Interviewer: What surface of the target does this binder cover?

Designer: A patch of the UPF0098 protein MTH_273 from Methanothermobacter thermautotrophicus, where proline-rich loops and several arginines flank aromatic residues on strands.

Interviewer: The target sequence is: MNLKTHAFNDRGRIPSRYTCDGENISPPLSWDGVPGEAKSLALICDDPDAPSKVWTHWVIFNIPPDSTGLEENVPDAGRLPDGSVQGYNDSGTLGYRGPCPPSGVHRYFFRLYALDTVLDLEPGASKEDVLEAMEGHVLGEAKLIGLYRRG

The starting design, a 65-residue minibinder, is: MSREEAERMLREILKEGKKMGLDLKKLKRILNRFRESGDFSKEGEKRLVEDIEREFPEFAKHYFH

How do they meet?

Designer: Every structure and outcome here is computed, not measured. The binder's terminal Phe64 and His65 form backbone hydrogen bonds with target Cys100. Binder Met9 and Val49 rest against target Pro102 and Pro51, respectively, and binder Glu16 forms a salt bridge with target Arg150. Each mutant is compared with the parent sequence, the best design so far.

Interviewer: What does H62E do?

Designer: Binder His62, in helix 4, grazes target Ser91, Arg97 and Cys100. The substitution is predicted to be neutral, so it is not kept. Glutamate only brushes target Cys100, forming no salt bridge, while binder His65 gains contacts with target His57 and Gly98.

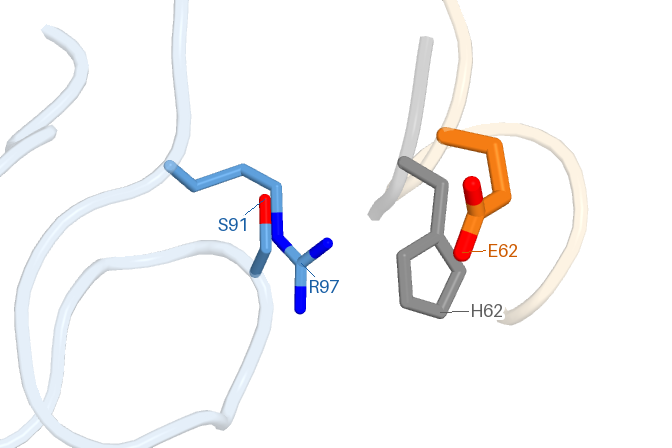
H62E near target Ser91 and Arg97, with the old side chain gray, the new one orange and target residues blue. These views use one predicted model apiece and draw its polar contacts as dashes; the text goes by what most predictions agree on, which may be fewer bonds.

Interviewer: And H62A, which trims that lightly touching histidine to a methyl group?

Designer: Predicted affinity is about the same. Alanine skims target Arg97 and Cys100, and binder His65 gains the same contacts as before. The ring at 62 probably contributes little.

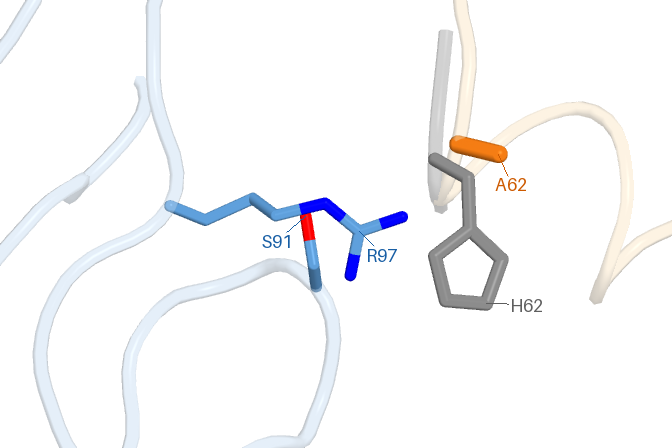
H62A beside target Ser91 and Arg97.

Interviewer: What about R8K, in helix 1?

Designer: Binder Arg8 has no lasting contact with the target, and the calculation is indifferent to the change. Lysine just reaches target Arg150 and Gly151, and binder Glu5 gains a salt bridge to target Arg149, without evident benefit.

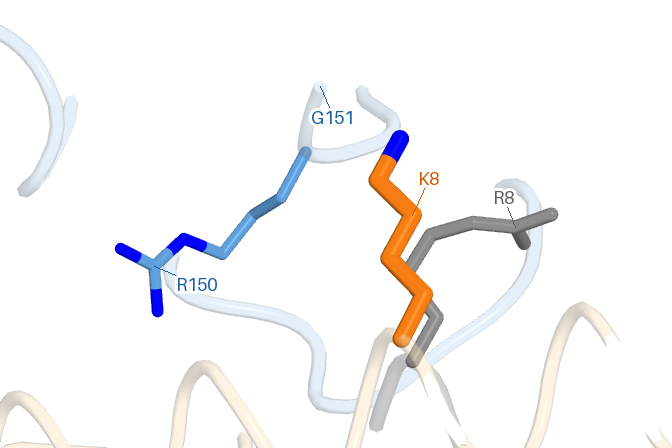
R8K with target Arg150 and Gly151.

Interviewer: How does H62W fare, with a larger ring replacing histidine's glancing contacts?

Designer: The modelled interface holds level. Tryptophan lies against target Thr93 and Arg97, and binder Lys61 and Tyr63 gain contacts, but binder Met9 leaves target Pro102. The gains and the loss may cancel.

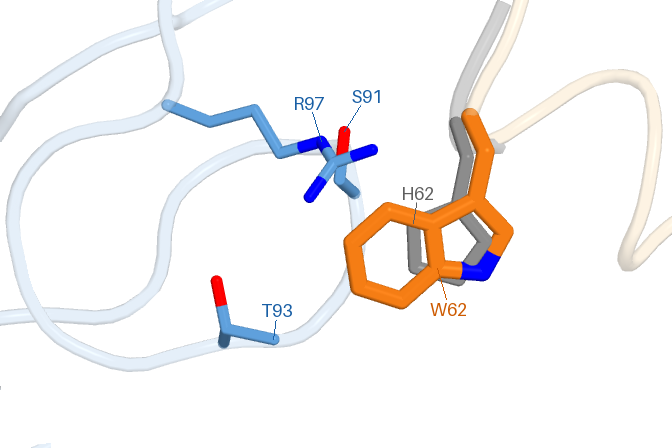
H62W among target Ser91, Thr93 and Arg97.

Interviewer: What happens with K61Y, Y63I and H65V together?

Designer: In helix 4, binder Lys61 contacts target Ser91 and binder Tyr63 contacts target Cys100, while the terminal histidine leans on target Trp55. Predicted affinity falls. The mutant has no reliable placement, and no single substitution can be blamed.

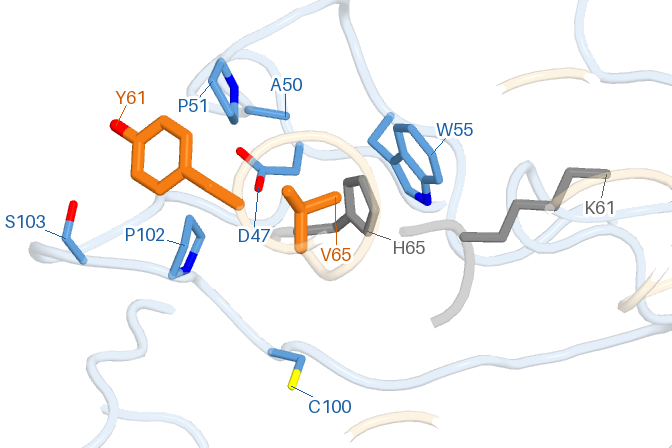
H65V and K61Y, with target residues including Pro51, Trp55 and Cys100.

Interviewer: And E12Q, V49F and H65I?

Designer: Binder Glu12, in helix 1, has no stable partner; Val49, in helix 3, meets target Pro51; and His65 meets target Trp55. The combination is predicted to be neutral. Glutamine grazes target Arg150, phenylalanine spans target Pro51 and Pro102, and isoleucine preserves the terminal packing and backbone bonds. Binder Glu53 loses its hydrogen bond to target Ser52, perhaps offsetting the added packing.

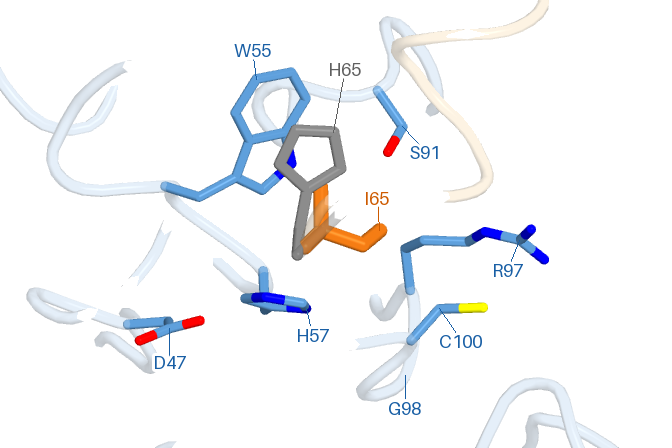
H65I amid target residues including Trp55, His57 and Cys100.

Interviewer: What comes of E45W, Y63I and F64V?

Designer: Binder Glu45, in helix 3, hydrogen-bonds to target Ser103, while the two aromatics cover target Cys100 and Pro102. This mutant is disfavored by the calculation. Lost aromatic packing could matter, but there is no trustworthy pose to confirm it.

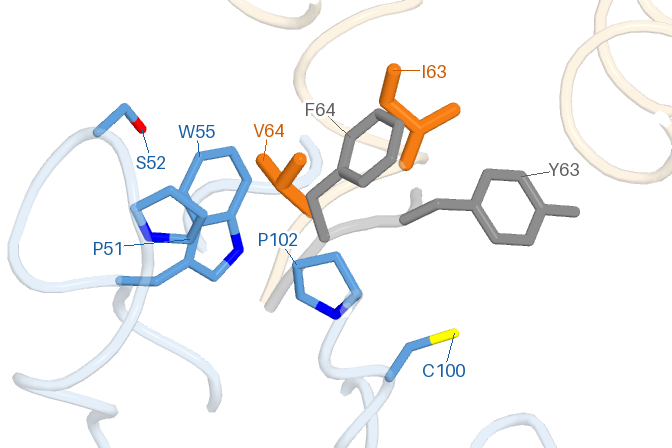
F64V and Y63I near target Pro51, Trp55, Cys100 and Pro102.

Interviewer: How about E16D, H62D and H65F?

Designer: Binder Glu16, in helix 1, pairs with target Arg150, binder His62 touches only lightly, and binder His65 sits against target Trp55. The mutant is expected to be a weaker binder. Its pose is uncertain, so the idea that the shorter aspartate misses the salt bridge remains a guess.

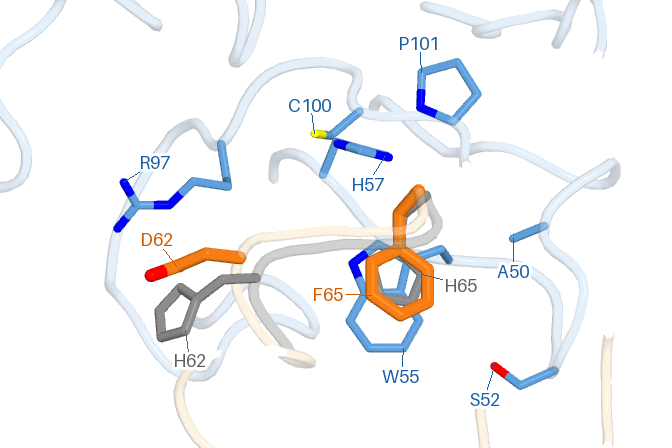
H65F and H62D near target Trp55, His57, Arg97 and Cys100.

Interviewer: What does E12R do?

Designer: It reverses the charge of a glutamate that has no steady partner. Predicted affinity rises sharply, and this mutant becomes the parent sequence. Binder Arg12 lies against target Arg150 despite their like charges. Flat guanidinium groups can stack, and binder Glu16 nearby may temper the repulsion.

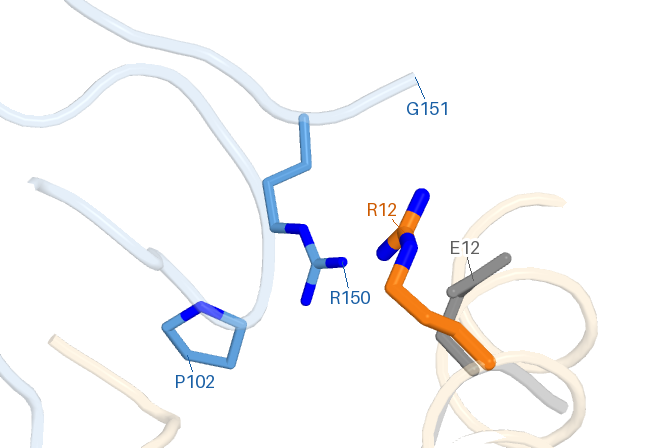
E12R beside target Pro102, Arg150 and Gly151.

Interviewer: And H62L on that background?

Designer: In this parent, binder His62 rests on target Arg97 and hydrogen-bonds to it. The modelled interface improves, so H62L is carried forward with E12R. Leucine merely brushes target Arg97 and Cys100, and the contacts do not explain the gain.

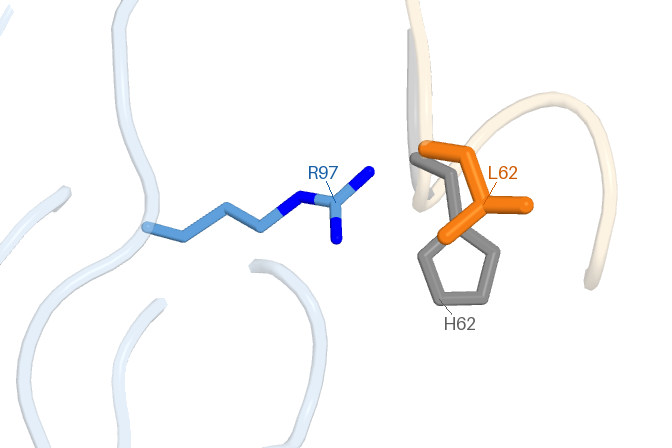
H62L next to target Arg97.

Interviewer: What about M9Q, E16W and F64Y?

Designer: Binder Met9, in helix 1, and Phe64 both press on target Pro102, and binder Glu16 supplies the salt bridge. The set is predicted to be strongly deleterious. No dependable pose emerges; losing the charge pair and adding polarity near the proline are both plausible causes.

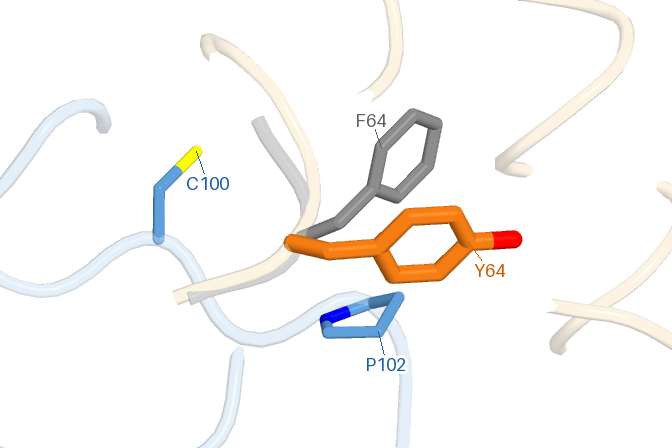
F64Y in the triple mutant, with target Cys100 and Pro102.

Interviewer: How does H65Y fare?

Designer: Binder His65 now nestles against target Trp55 and His57, with its backbone bonded to target Cys100 and Tyr108. Predicted affinity falls steeply. Tyrosine reaches target Ala50 and Pro51 while still touching Trp55, but binder Glu45 shifts and binder Phe64 loses its backbone bond to target Cys100. In this parent, the larger ring may displace its neighbors.

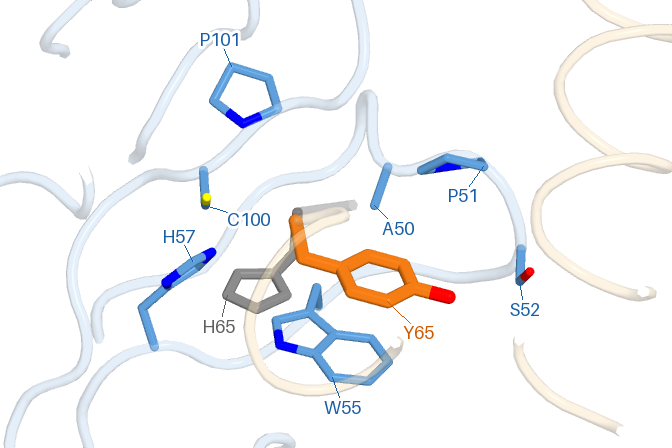
H65Y near target Ala50, Pro51, Trp55 and His57.

Interviewer: And H65N, replacing the same histidine with something smaller?

Designer: The modelled interface deteriorates. Asparagine still touches target Trp55 and His57, but binder Arg12 and Phe64 lose hydrogen bonds to the target backbone, and binder Glu45 leaves target Pro51. The terminal side chain seems to influence how the rest of the binder sits.

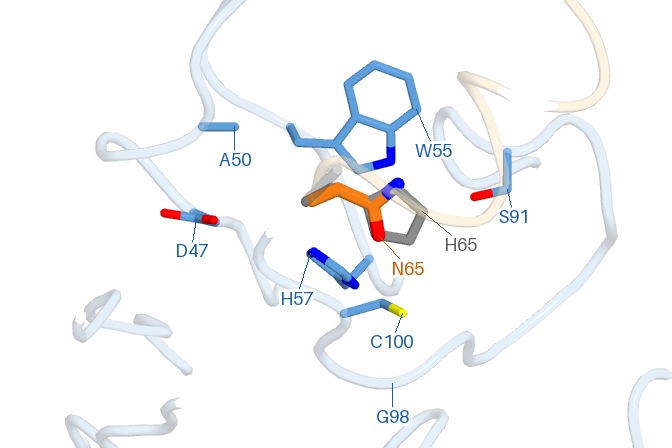
H65N near target Trp55, His57 and Cys100.

Interviewer: What happens with R12E, restoring the glutamate?

Designer: Binder Arg12 lies along target Arg150 and, in this parent, hydrogen-bonds to the backbone of target Pro102. The reversal is heavily disfavored by the calculation. Glutamate forms a salt bridge with target Arg150, but binder Glu16 loses its own, the backbone bond disappears, and binder Met1 and Glu45 lose packing. The two glutamates may compete for one partner.

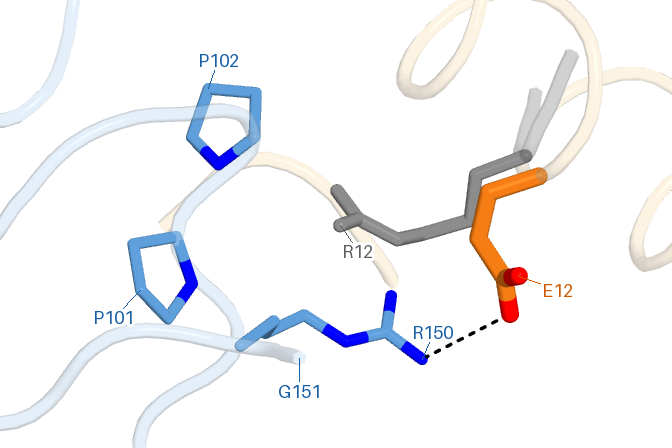
R12E with target Pro101, Pro102, Arg150 and Gly151.

Interviewer: What of V49W, K61S and Y63H?

Designer: The original residues contact target Pro51, Ser91 and Cys100, respectively. This mutant is expected to be a much weaker binder. It cannot be placed with confidence, so crowding by tryptophan cannot be told apart from lost packing in helix 4.

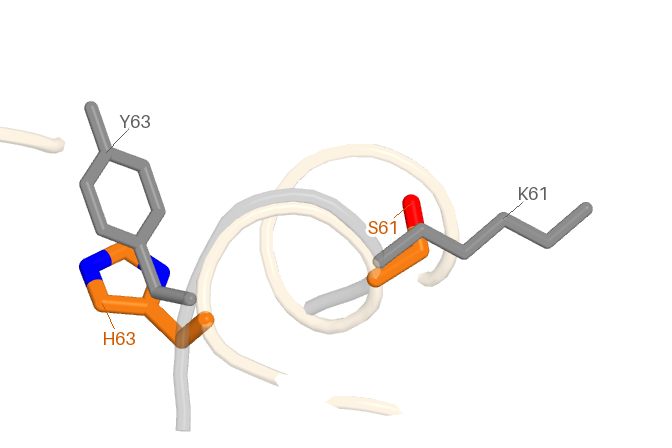
K61S and Y63H, with the old binder laid onto the new pose and no target residue close enough to draw.

Interviewer: And R12D, A60W and L62W?

Designer: Binder Arg12 engages target Pro102 and Arg150. In helix 4, Ala60 skims target Trp55, and Leu62 skims target Arg97 and Cys100. The modelled interface deteriorates badly, leaving no credible pose. Losing the arginine is a likely contributor, given R12E, though the tryptophans may also interfere.

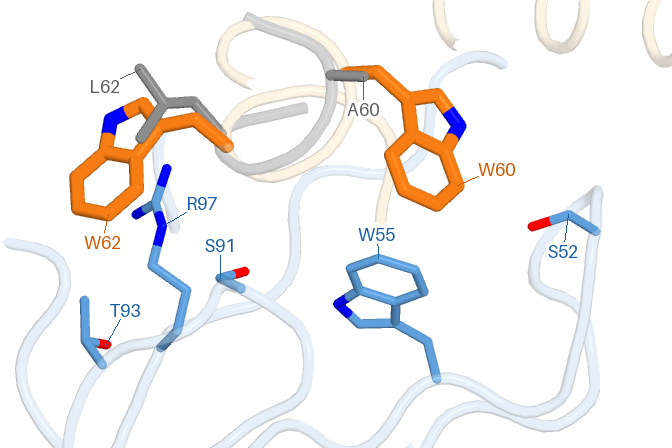
L62W and A60W near target Ser52, Trp55, Ser91, Thr93 and Arg97.

Interviewer: What does F64Y do by itself?

Designer: Binder Phe64 covers target Pro102 and bonds through its backbone to target Cys100. Predicted affinity falls a long way. With no settled pose the reason is unclear, but the added hydroxyl may lack room or a hydrogen-bonding partner.

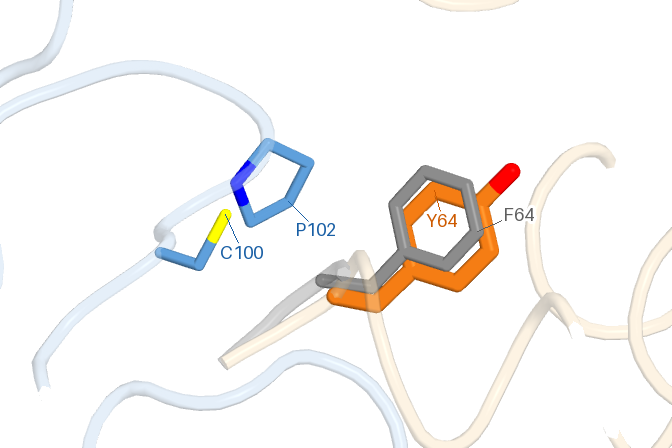
F64Y alone, with target Cys100 and Pro102.

Interviewer: How about E45T?

Designer: Binder Glu45 leans on target Pro51 and hydrogen-bonds to target Ser103. The substitution is predicted to be deleterious. Threonine only grazes target Pro51 and Pro102, and binder His65 loses contact with target His57. The shorter side chain probably cannot reach the serine.

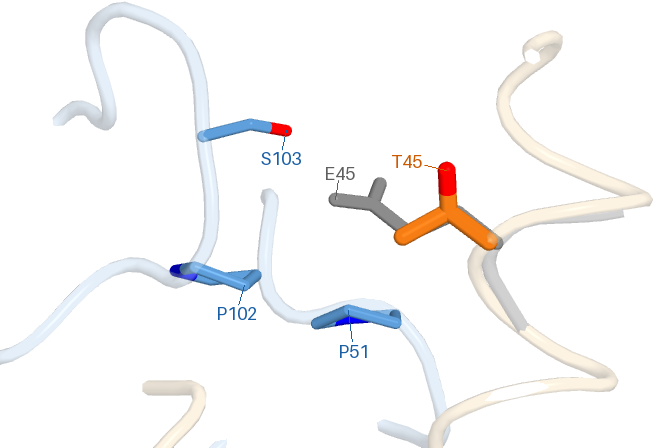
E45T beside target Pro51, Pro102 and Ser103.

Interviewer: And E36N, F64L and H65Y?

Designer: Binder Glu36, in helix 2, has no persistent target contact. Binder Phe64 covers target Pro102, and binder His65 meets target Trp55 and His57. The combination is favored by the calculation and becomes the parent sequence.

Asparagine remains unengaged, and leucine lightly touches target Pro51, Cys100 and Pro102. Tyrosine spreads across target Ala50, Pro51, Ser52 and Trp55, hydrogen-bonding to that serine and keeping the backbone bond to target Cys100. Binder Lys61 and Leu62 also gain packing. Since H65Y alone is strongly disfavored, a smaller neighbor may make room for it, but no mutant isolates F64L or E36N.

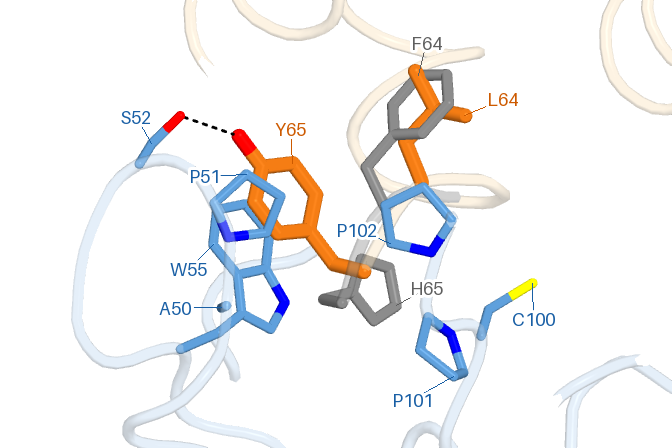
H65Y and F64L near target Ala50, Pro51, Ser52, Trp55 and Pro102.

Interviewer: Which design is best overall?

Designer: The one carrying E12R, E36N, H62L, F64L and H65Y, which is expected to be a far stronger binder than the starting design. Its sequence is: MSREEAERMLRRILKEGKKMGLDLKKLKRILNRFRNSGDFSKEGEKRLVEDIEREFPEFAKLYLY

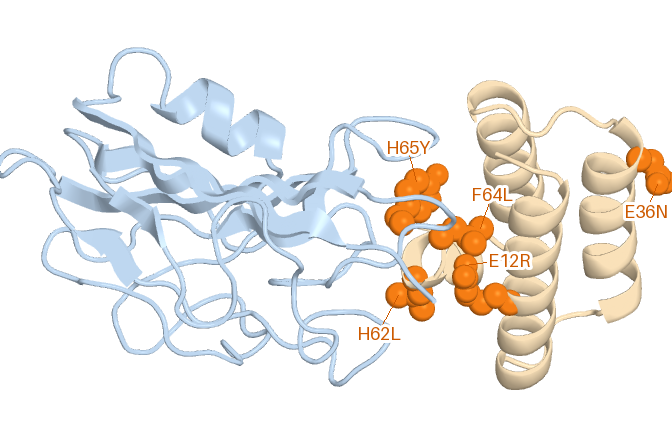
The final complex, with the target pale blue, the binder pale orange and side chains that differ from the start as orange spheres.

Interviewer: So what does this target want from a binder?

Designer: The predictions most clearly favor arginine at binder position 12, against target Arg150 and the Pro102 backbone, with binder Glu16 providing the salt bridge. They prefer glutamate to threonine at 45, where it reaches target Ser103. The favored design also retains nonpolar Met9 and Val49 over the target's prolines, Lys61 at target Ser91 and Tyr63 at target Cys100, although none of these binder positions is varied alone.

At the binder's tail, they favor backbone pairing with target Cys100 and a side chain at 65 against target Trp55: histidine beside Phe64 or, better, tyrosine together with Leu64 and Asn36. Position 62 tolerates varied side chains, with leucine favored in the Arg12 background.

They disfavor an acid at 12, tyrosine at 64, tyrosine or asparagine at 65 as lone changes, and most replacements of several interface residues at once. A new contact is best judged alongside whatever it displaces.